Nanobody designs against a phage tail assembly protein

The target was a phage tail assembly protein from Pseudomonadota, possibly a single domain of it.

Target sequence: MDITLKHPVKLATGQTIGKVTLRRPKVKDLKAAQRVSDKAEEQELALIALLAGLTPEDIEELDLADYKAIAESFRAMLDTQG

Starting nanobody, numbered sequentially along the chain: QVQLQESGGGLVQAGGSLRLSCAASGSLIRFMIVGWYRQAPGKEREFVAGITNGGSTKYADSVKGRFTISRDNDTVYLQMNSLKPEDTAVYYCAADFLPLLSGFAELAYWGQGTQVTVSS

Computed backbone of the complex, before any changes:
């Protein structure tokens, strides 16, 4: 699922992106994110980064409105029939 | 797709106890932060207690010392002791994978609610 960024972000690689693509989450992704930290916020950043093919540090650089759109897209993927 | 189901509500005498349970479809609750909320007739819905994926807990002042939120991999529980008529409400389980922006203030998934009635 593609999310167009209102505020393009510069990645740690130096690349600037205007789009984030999330793949569909698997149970293993949820487990991997849990292992990162006991803190729910850190687990969330790790999960979103994993699904986007980015680092948690890259996700932290997003505008909050763009992050909100990404979060909504994640929830929409979970609400579909398989 | 993600469905929450509460259980354990009912009628109890003041001073009594009830335990509410919340589960998510697909056994997904283990990956979520979970909160309990309640709404009495004519009142706004209020936060009761919350628990994170890692087990950290938060309580409304009105229930501290009487209610305990806990979890195992498949279920989140709200143990309600020393119940008062003022605790009468519909209790809702709510959960989210992504609490970063709102914490317990705005959770994405909600159960249908379970009635708790405390008689004098």
């Amino acid at each position: 699922m593609d999310i167009t960024l209102k505020h393009p972000v510069k990645l740690a690689t130096g690349q600037t992106i205007g789009k984030v693509t999330l793949r569909r989450p698997k149970v293993k992704d949820l487990k991997a994110a849990q292992r990162v930290s006991d803190k729910a916020e850190e687990q969330e950043l790790a999960l979103i980064a994993l699904l986007a093919g980015l680092t948690p540090e890259d996700i932290e650089e997003l505008d909050l409105a763009d992050y909100k759109a990404i979060a909504e897209s994640f929830r929409a993927m979970l609400d579909t029939q398989g | 797709q993600v469905q929450l189901q509460e259980s354990g509500g009912g009628l109890v005498q003041a001073g009594g106890s009830l335990r509410l349970s919340c589960a998510a479809s697909g056994s997904l609750i283990r990956f979520m932060i979970v909160g309990w909320y309640r709404q009495a007739p004519g009142k706004e819905r209020e936060f009761v207690a919350g628990i994170t994926n890692g087990g950290s807990t938060k309580y409304a002042d009105s229930v501290k010392g009487r209610f305990t939120i806990s979890r195992d991999n498949d279920t989140v529980y709200l143990q309600m002791n020393s119940l008062k008529p003022e605790d009468t409400a519909v209790y809702y389980c709510a959960a989210d994978f992504l609490p970063l922006l709102s914490g317990f203030a705005e959770l994405a998934y909600w159960g249908q609610g379970t009635q708790v009635t405390v008689s004098s």

Every structure and every effect on binding described here was predicted by computer, not measured.

The first design combined F31H in CDR1 with F97R in CDR3, and was a large predicted loss. The binder's F31 had rested against the target's helical residues L30, K31 and Q34, and its F97 against the target's L30, F74 and L78. The variant could not be placed reliably. Putting a charged arginine against that nonpolar patch seemed the likelier problem, though histidine also offered less hydrophobic surface. The starting nanobody remained the working design.

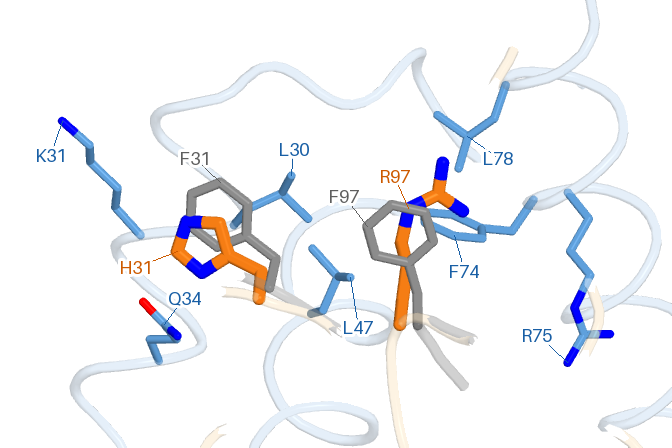
F97R and F31H laid onto the earlier pose near target L30, K31, Q34, F74 and L78, with old side chains gray, new ones orange and target residues blue. The close-ups each come from a single predicted structure, whose polar contacts are dashed; a bond that most other predictions lack is treated as absent in the text.

P99I and L100I, neighbors in CDR3, were together expected to help. Proline 99 had touched only the target's A40; isoleucine also reached E41 and made a backbone hydrogen bond to E44, plausibly because it has the amide hydrogen that proline lacks. I100 kept the leucine's contacts with target E41, E44, L45 and Y67, including its backbone bond to E44. Elsewhere, binder T52 met A40, N53 lost its packing against Q43, and L98 gave up a contact with I48 and a backbone bond to R75. Both edits entered the working design.

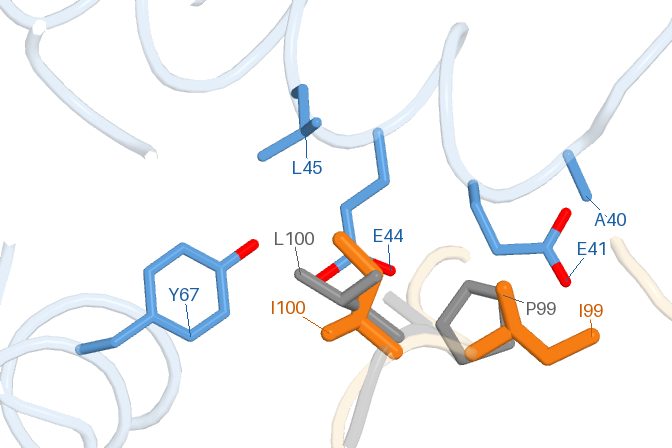
P99I and L100I beside target A40, E41, E44, L45 and Y67.

The CDR3 pair I99G and L101F was far inferior by the score. I99 had covered the target's A40 and E41, while L101 lay against its Y67 and K68, and the new model was too uncertain to show what replaced those contacts. Glycine may have stripped away packing and loosened the loop, or the phenyl ring may have been too bulky for the leucine's place.

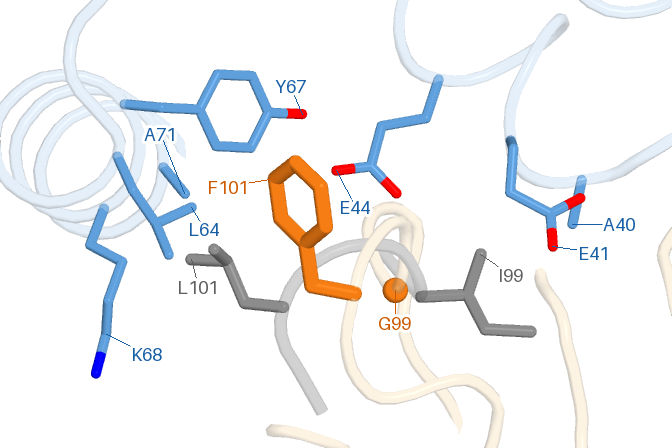
I99G and L101F with target A40, E41, E44, Y67 and K68.

R30S in CDR1 with I99T in CDR3 was expected to hurt badly. The binder's S30 kept the arginine's backbone hydrogen bond to target Q34. T99 likewise kept its backbone bond to E44 but no longer pressed against A40 and E41, and binder N53 regained its packing on Q43. Threonine is branched like isoleucine but smaller and more polar, so position 99 appeared to need nonpolar bulk as well as a hydrogen bond, although R30S could have shared the blame.

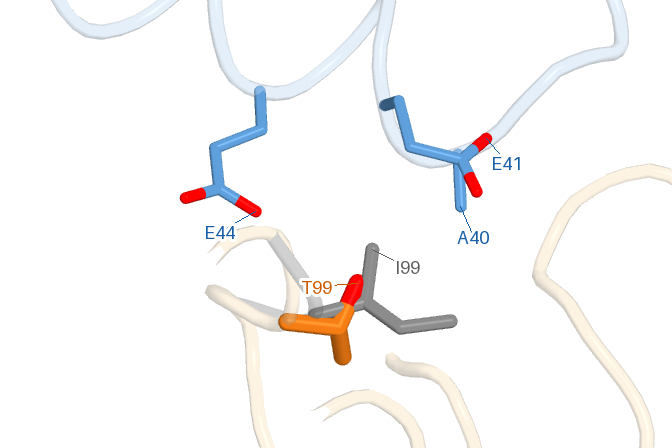
I99T beside target A40, E41 and E44.

Pairing T52V in CDR2 with L98R in CDR3 gave a large predicted loss. T52 had touched the target's A40, and L98 had sat among its E44, A71, F74 and R75. No dependable binding geometry emerged. Valine nearly preserves the shape of threonine, so suspicion fell on the arginine: despite the nearby E44, it would have brought a long, charged side chain to a partly hydrophobic spot beside the target's own R75.

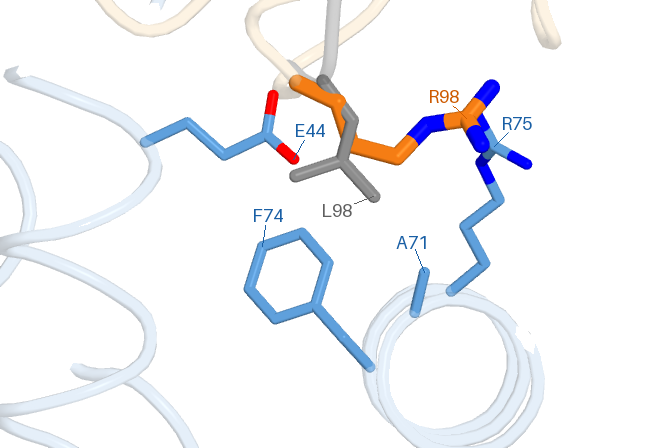
L98R laid onto the earlier pose among target E44, A71, F74 and R75.

The next design carried R30K in CDR1 and I100R in CDR3, and it was far inferior by the score. Its placement on the target was unresolved. Lysine should have been able to keep the backbone bond from binder position 30 to target Q34. I100, however, had nestled against the target's L45 and Y67 as well as E41 and E44. Those glutamates might seem to invite a positive charge, but the result suggested that nonpolar packing mattered more there.

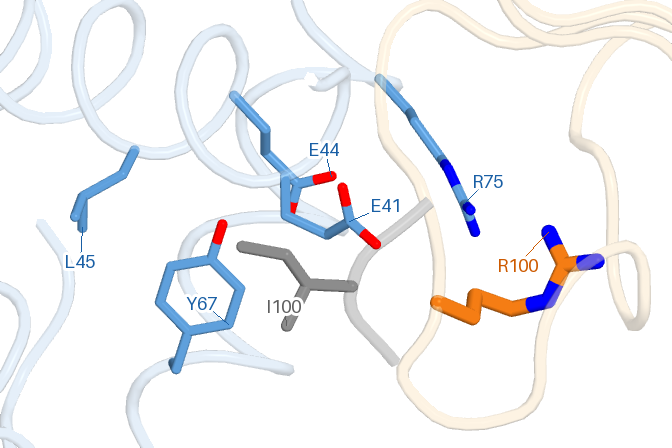
I100R with target E41, E44, L45, Y67 and R75.

G54T in CDR2, together with the CDR3 reversion I100L, was expected to hurt. The binder's G54 had only grazed the target's loop residue D38, whereas threonine lay against D38, K39 and A40. L100 had the same partners as the isoleucine. Binder F31 picked up target V27, and L98 lost its contact with R75. The added contacts thus brought no net benefit; losing the glycine may have strained CDR2, or leucine may have fitted less well.

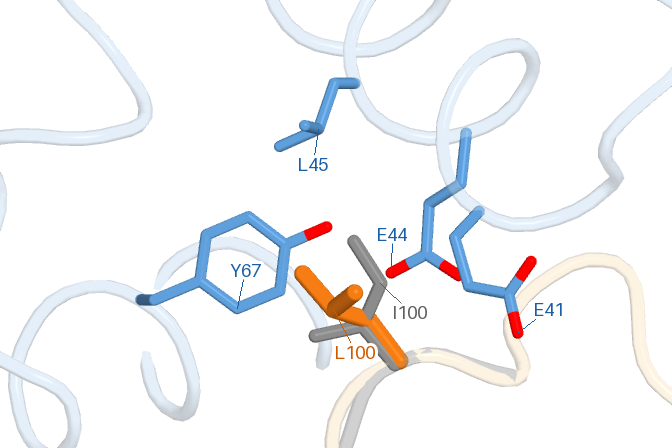
I100L beside target E41, E44, L45 and Y67.

Combining F97L with I100L, both in CDR3, was also a predicted loss. L97 still reached the target's L30, F74 and L78, but a leucine would be expected to fill that patch less completely than a phenyl ring. L100 kept E41, L45, Y67 and the backbone bond to E44, while losing its packing against that glutamate. Both edits preserved hydrophobicity, which pointed to shape as the issue.

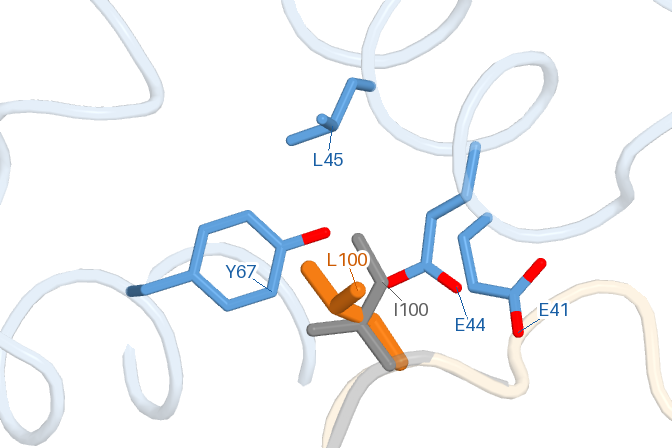
I100L against target E41, E44, L45 and Y67.

F97W and L98Y, adjacent in CDR3, were expected to hurt severely. F97 and L98 had shared the target's F74, with L30 and L78 flanking the former and E44, A71 and R75 the latter. With both enlarged, the nanobody had no convincing position on the target. Crowding between these helical surfaces was a reasonable explanation, though either edit alone might have caused it.

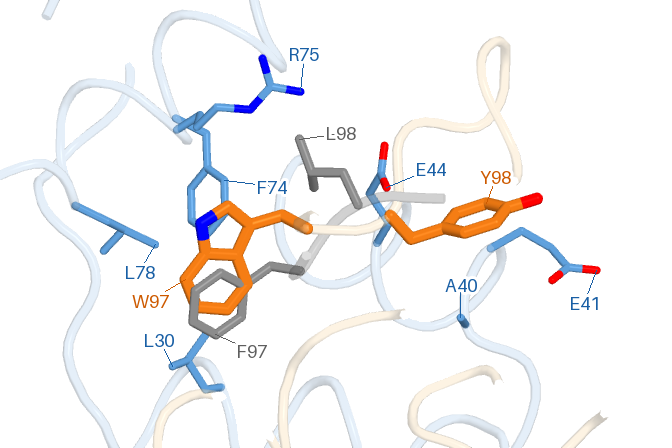
F97W and L98Y near target L30, E44, F74, R75 and L78.

N53T in CDR2 with L107M in CDR3 was superior by the score. Threonine retained the asparagine's hydrogen bond to target Q43, and neither leucine nor methionine at 107 touched the target consistently. The contacts therefore did not explain the improvement. A branched side chain may have held the hydrogen bond more steadily, or methionine may have suited the loop's own packing. The working design took on both edits.

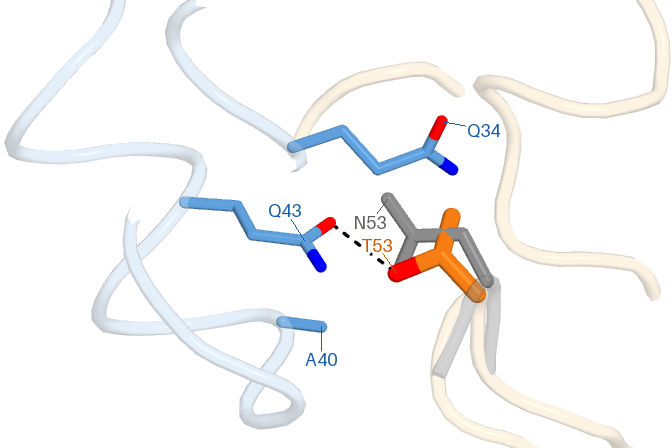
N53T beside target Q34, A40 and Q43.

Two CDR2 edits, T53S and S56G, gave a predicted loss. S53 still hydrogen-bonded to the target's Q43, and position 56 made no lasting target contact before or after. Removing the threonine's methyl group and introducing a glycine could each have made the loop more mobile, but the contacts themselves showed no cause.

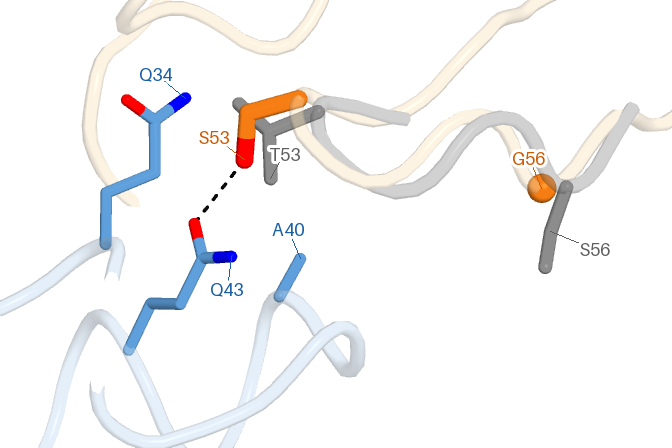
T53S and S56G near target Q34, A40 and Q43.

With T53L in CDR2 and Y109H in CDR3, the design was far inferior by the score. In the working design, T53 was hydrogen-bonded to target Q43 and Y109 to target D79. The variant yielded no trustworthy complex. Leucine's side chain cannot hydrogen-bond, and histidine is shorter than tyrosine, so both polar links may have gone at once.

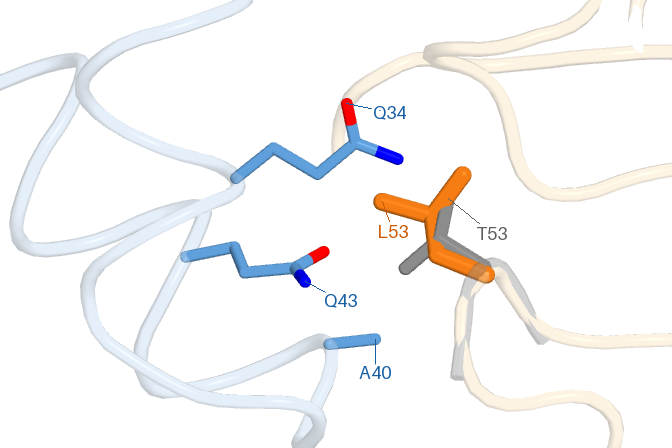
T53L with target Q34, A40 and Q43.

I100H and A108W, both in CDR3, produced a large predicted loss. H100 kept the backbone bond to target E44 but left the packing site formed by E41, E44, L45 and Y67, instead touching and hydrogen-bonding to R75. W108 kept the alanine's contact with R75 and added packing and a hydrogen bond with D79. Binder F31 gained target V27, while I99 lost E41. The new polar contacts apparently could not make up for vacating L45 and Y67, and the bulky tryptophan may itself have displaced the loop.

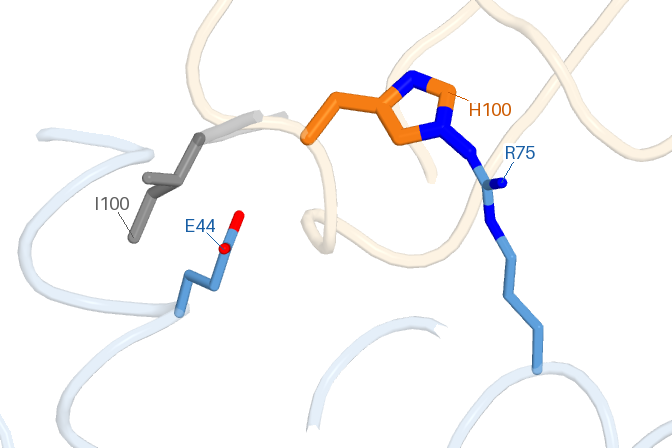
I100H near target E44 and R75, with the old binder laid onto the new pose.

F31Y in CDR1 and E106N in CDR3 amounted to a predicted gain. The tyrosine lay against the same target residues as the phenylalanine, L30, K31 and Q34, and position 106 only brushed R75 in either form. Binder Y109 lost its hydrogen bond to D79. Nothing in these contacts accounted for the gain. A ring with a hydroxyl may have suited this partly polar surface, or removing a negative charge may have helped near the target's acidic residues. Both edits were carried into the working design.

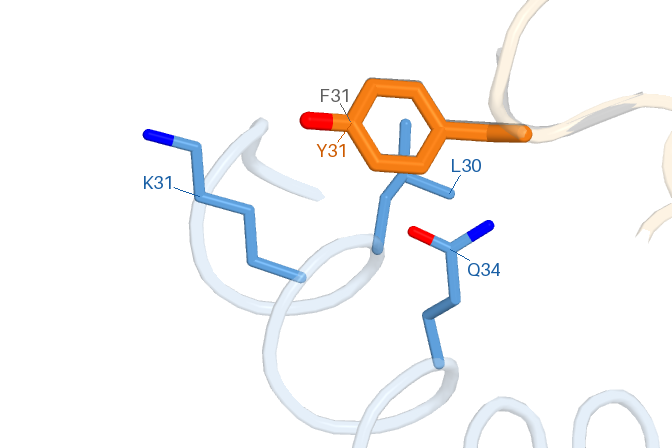
F31Y against target L30, K31 and Q34.

The CDR3 edits I100L and A108G were expected to hurt considerably. L100 matched the isoleucine's contacts with target E41, E44, L45 and Y67, but G108 scarcely reached R75, on which the alanine had rested. Binder Y109 recovered its bond to D79. Since the other I100L designs had lost less, the missing methyl group and a more flexible backbone at 108 probably contributed, though the backgrounds differed.

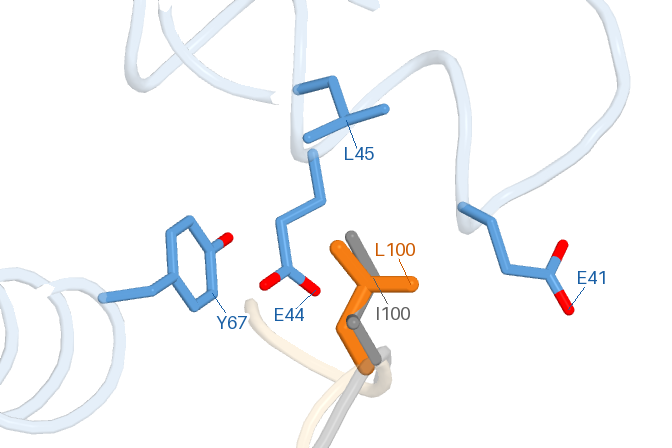
I100L among target E41, E44, L45 and Y67.

F97Y with I100H, again in CDR3, was far inferior by the score. The binding arrangement became too uncertain to read. Tyrosine would have introduced a hydroxyl where F97 met the target's L30, F74 and L78, and histidine a polar ring where I100 met L45 and Y67. Burying polar groups at both hydrophobic sites was a plausible cause.

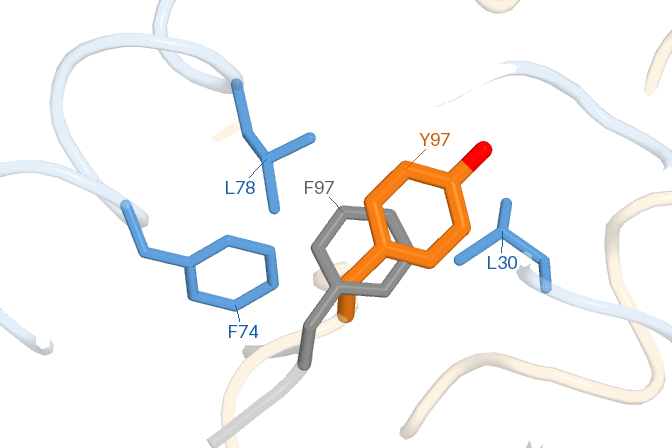
F97Y beside target L30, F74 and L78.

A design with L28S in CDR1 and Y109L in CDR3 showed a large predicted loss. The binder's L28 had only skimmed target L30, and Y109 had by then only light contact with L78 and D79, yet the variant could not be positioned with any certainty. Such marginal contacts did not explain the result. These residues may have been supporting the nanobody's own loops.

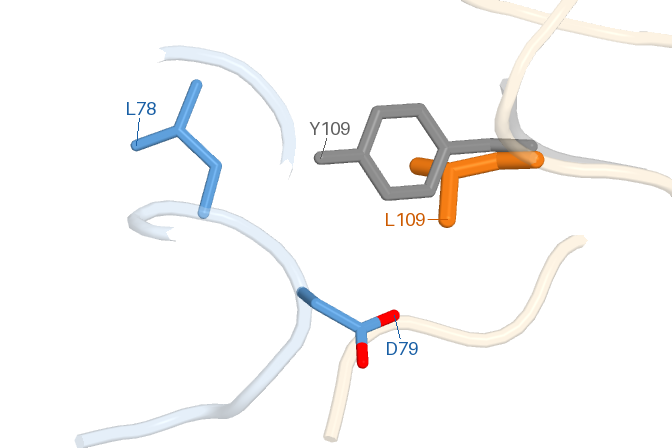
Y109L near target L78 and D79.

I100V and N106K in CDR3 were expected to hurt greatly, and the modelled complex was unreliable. Valine keeps the branching of isoleucine but is a carbon shorter, so it may have fallen short of the target's L45 and Y67. Lysine would have placed a positive charge where N106 had brushed the target's R75, which could have added repulsion.

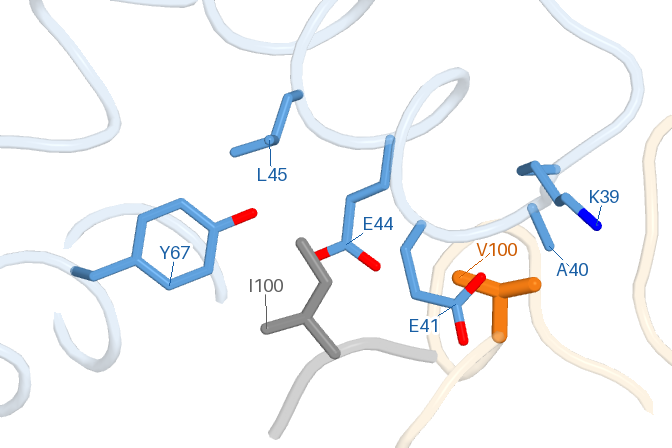
I100V laid onto the earlier pose beside target E41, E44, L45 and Y67.

The CDR3 combination F97L and L101N was a large predicted loss. F97 had engaged the target's L30, F74 and L78, and L101 its Y67 and K68; the variant had no well-defined placement. F97L had earlier been part of a design that stayed in place with a smaller loss, which cast suspicion on L101N. A polar amide would be a poor substitute for leucine against a tyrosine ring and the aliphatic stem of a lysine.

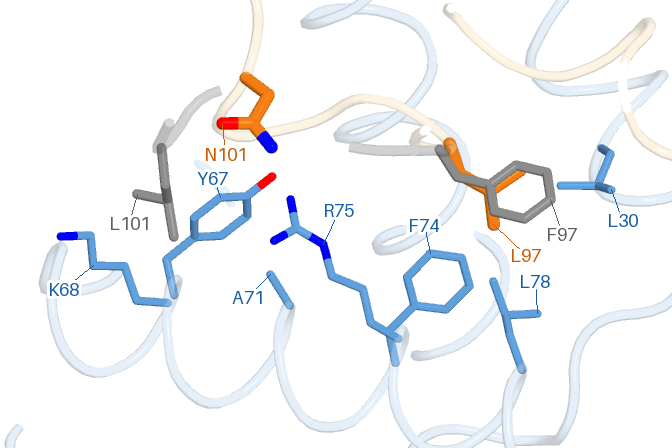
F97L and L101N with target L30, Y67, K68, F74 and L78.

The best design overall carried F31Y, N53T, P99I, L100I, E106N and L107M. It was far superior to the start by the score, and its interface was predicted with confidence.

Its sequence was: QVQLQESGGGLVQAGGSLRLSCAASGSLIRYMIVGWYRQAPGKEREFVAGITTGGSTKYADSVKGRFTISRDNDTVYLQMNSLKPEDTAVYYCAADFLIILSGFANMAYWGQGTQVTVSS

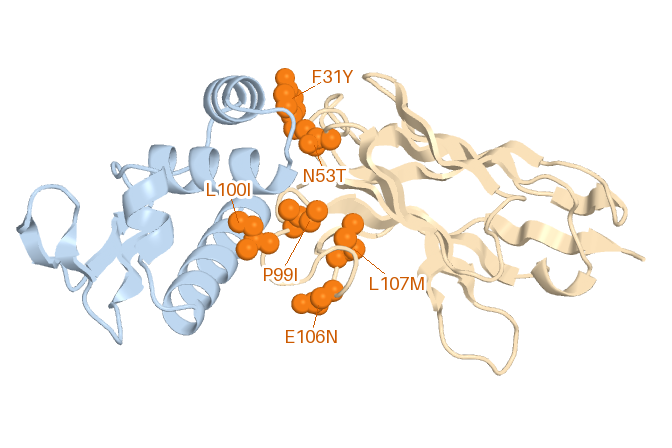
The whole final complex, with the target pale blue, the binder pale orange and the side chains that differ from the start as orange spheres.

The predictions favored a hydrophobic stretch of CDR3 fitted closely to the target's helices: F97 against L30, F74 and L78; L98 against E44, A71 and F74; I99 over A40 and E41; I100 against L45 and Y67; and L101 against Y67 and K68. The backbones of binder positions 99 and 100 supplied hydrogen bonds to target E44. Around this core, the predictions favored an aromatic residue at binder position 31, best seen with tyrosine, on target L30, K31 and Q34; a small hydrogen-bonding residue at 53, best seen with threonine, for Q43; and alanine at 108 against R75. Binder R30 was retained, with its backbone bonded to Q34.

They disfavored charged, polar or glycine replacements across binder positions 97 to 101, larger aromatics there, and shorter side chains at 97 or 100. They also suggested caution with lightly contacting residues such as the binder's L28 and Y109, and showed that extra contacts need not bring a predicted gain. Because every design changed two residues together, these preferences for individual positions remained inferences.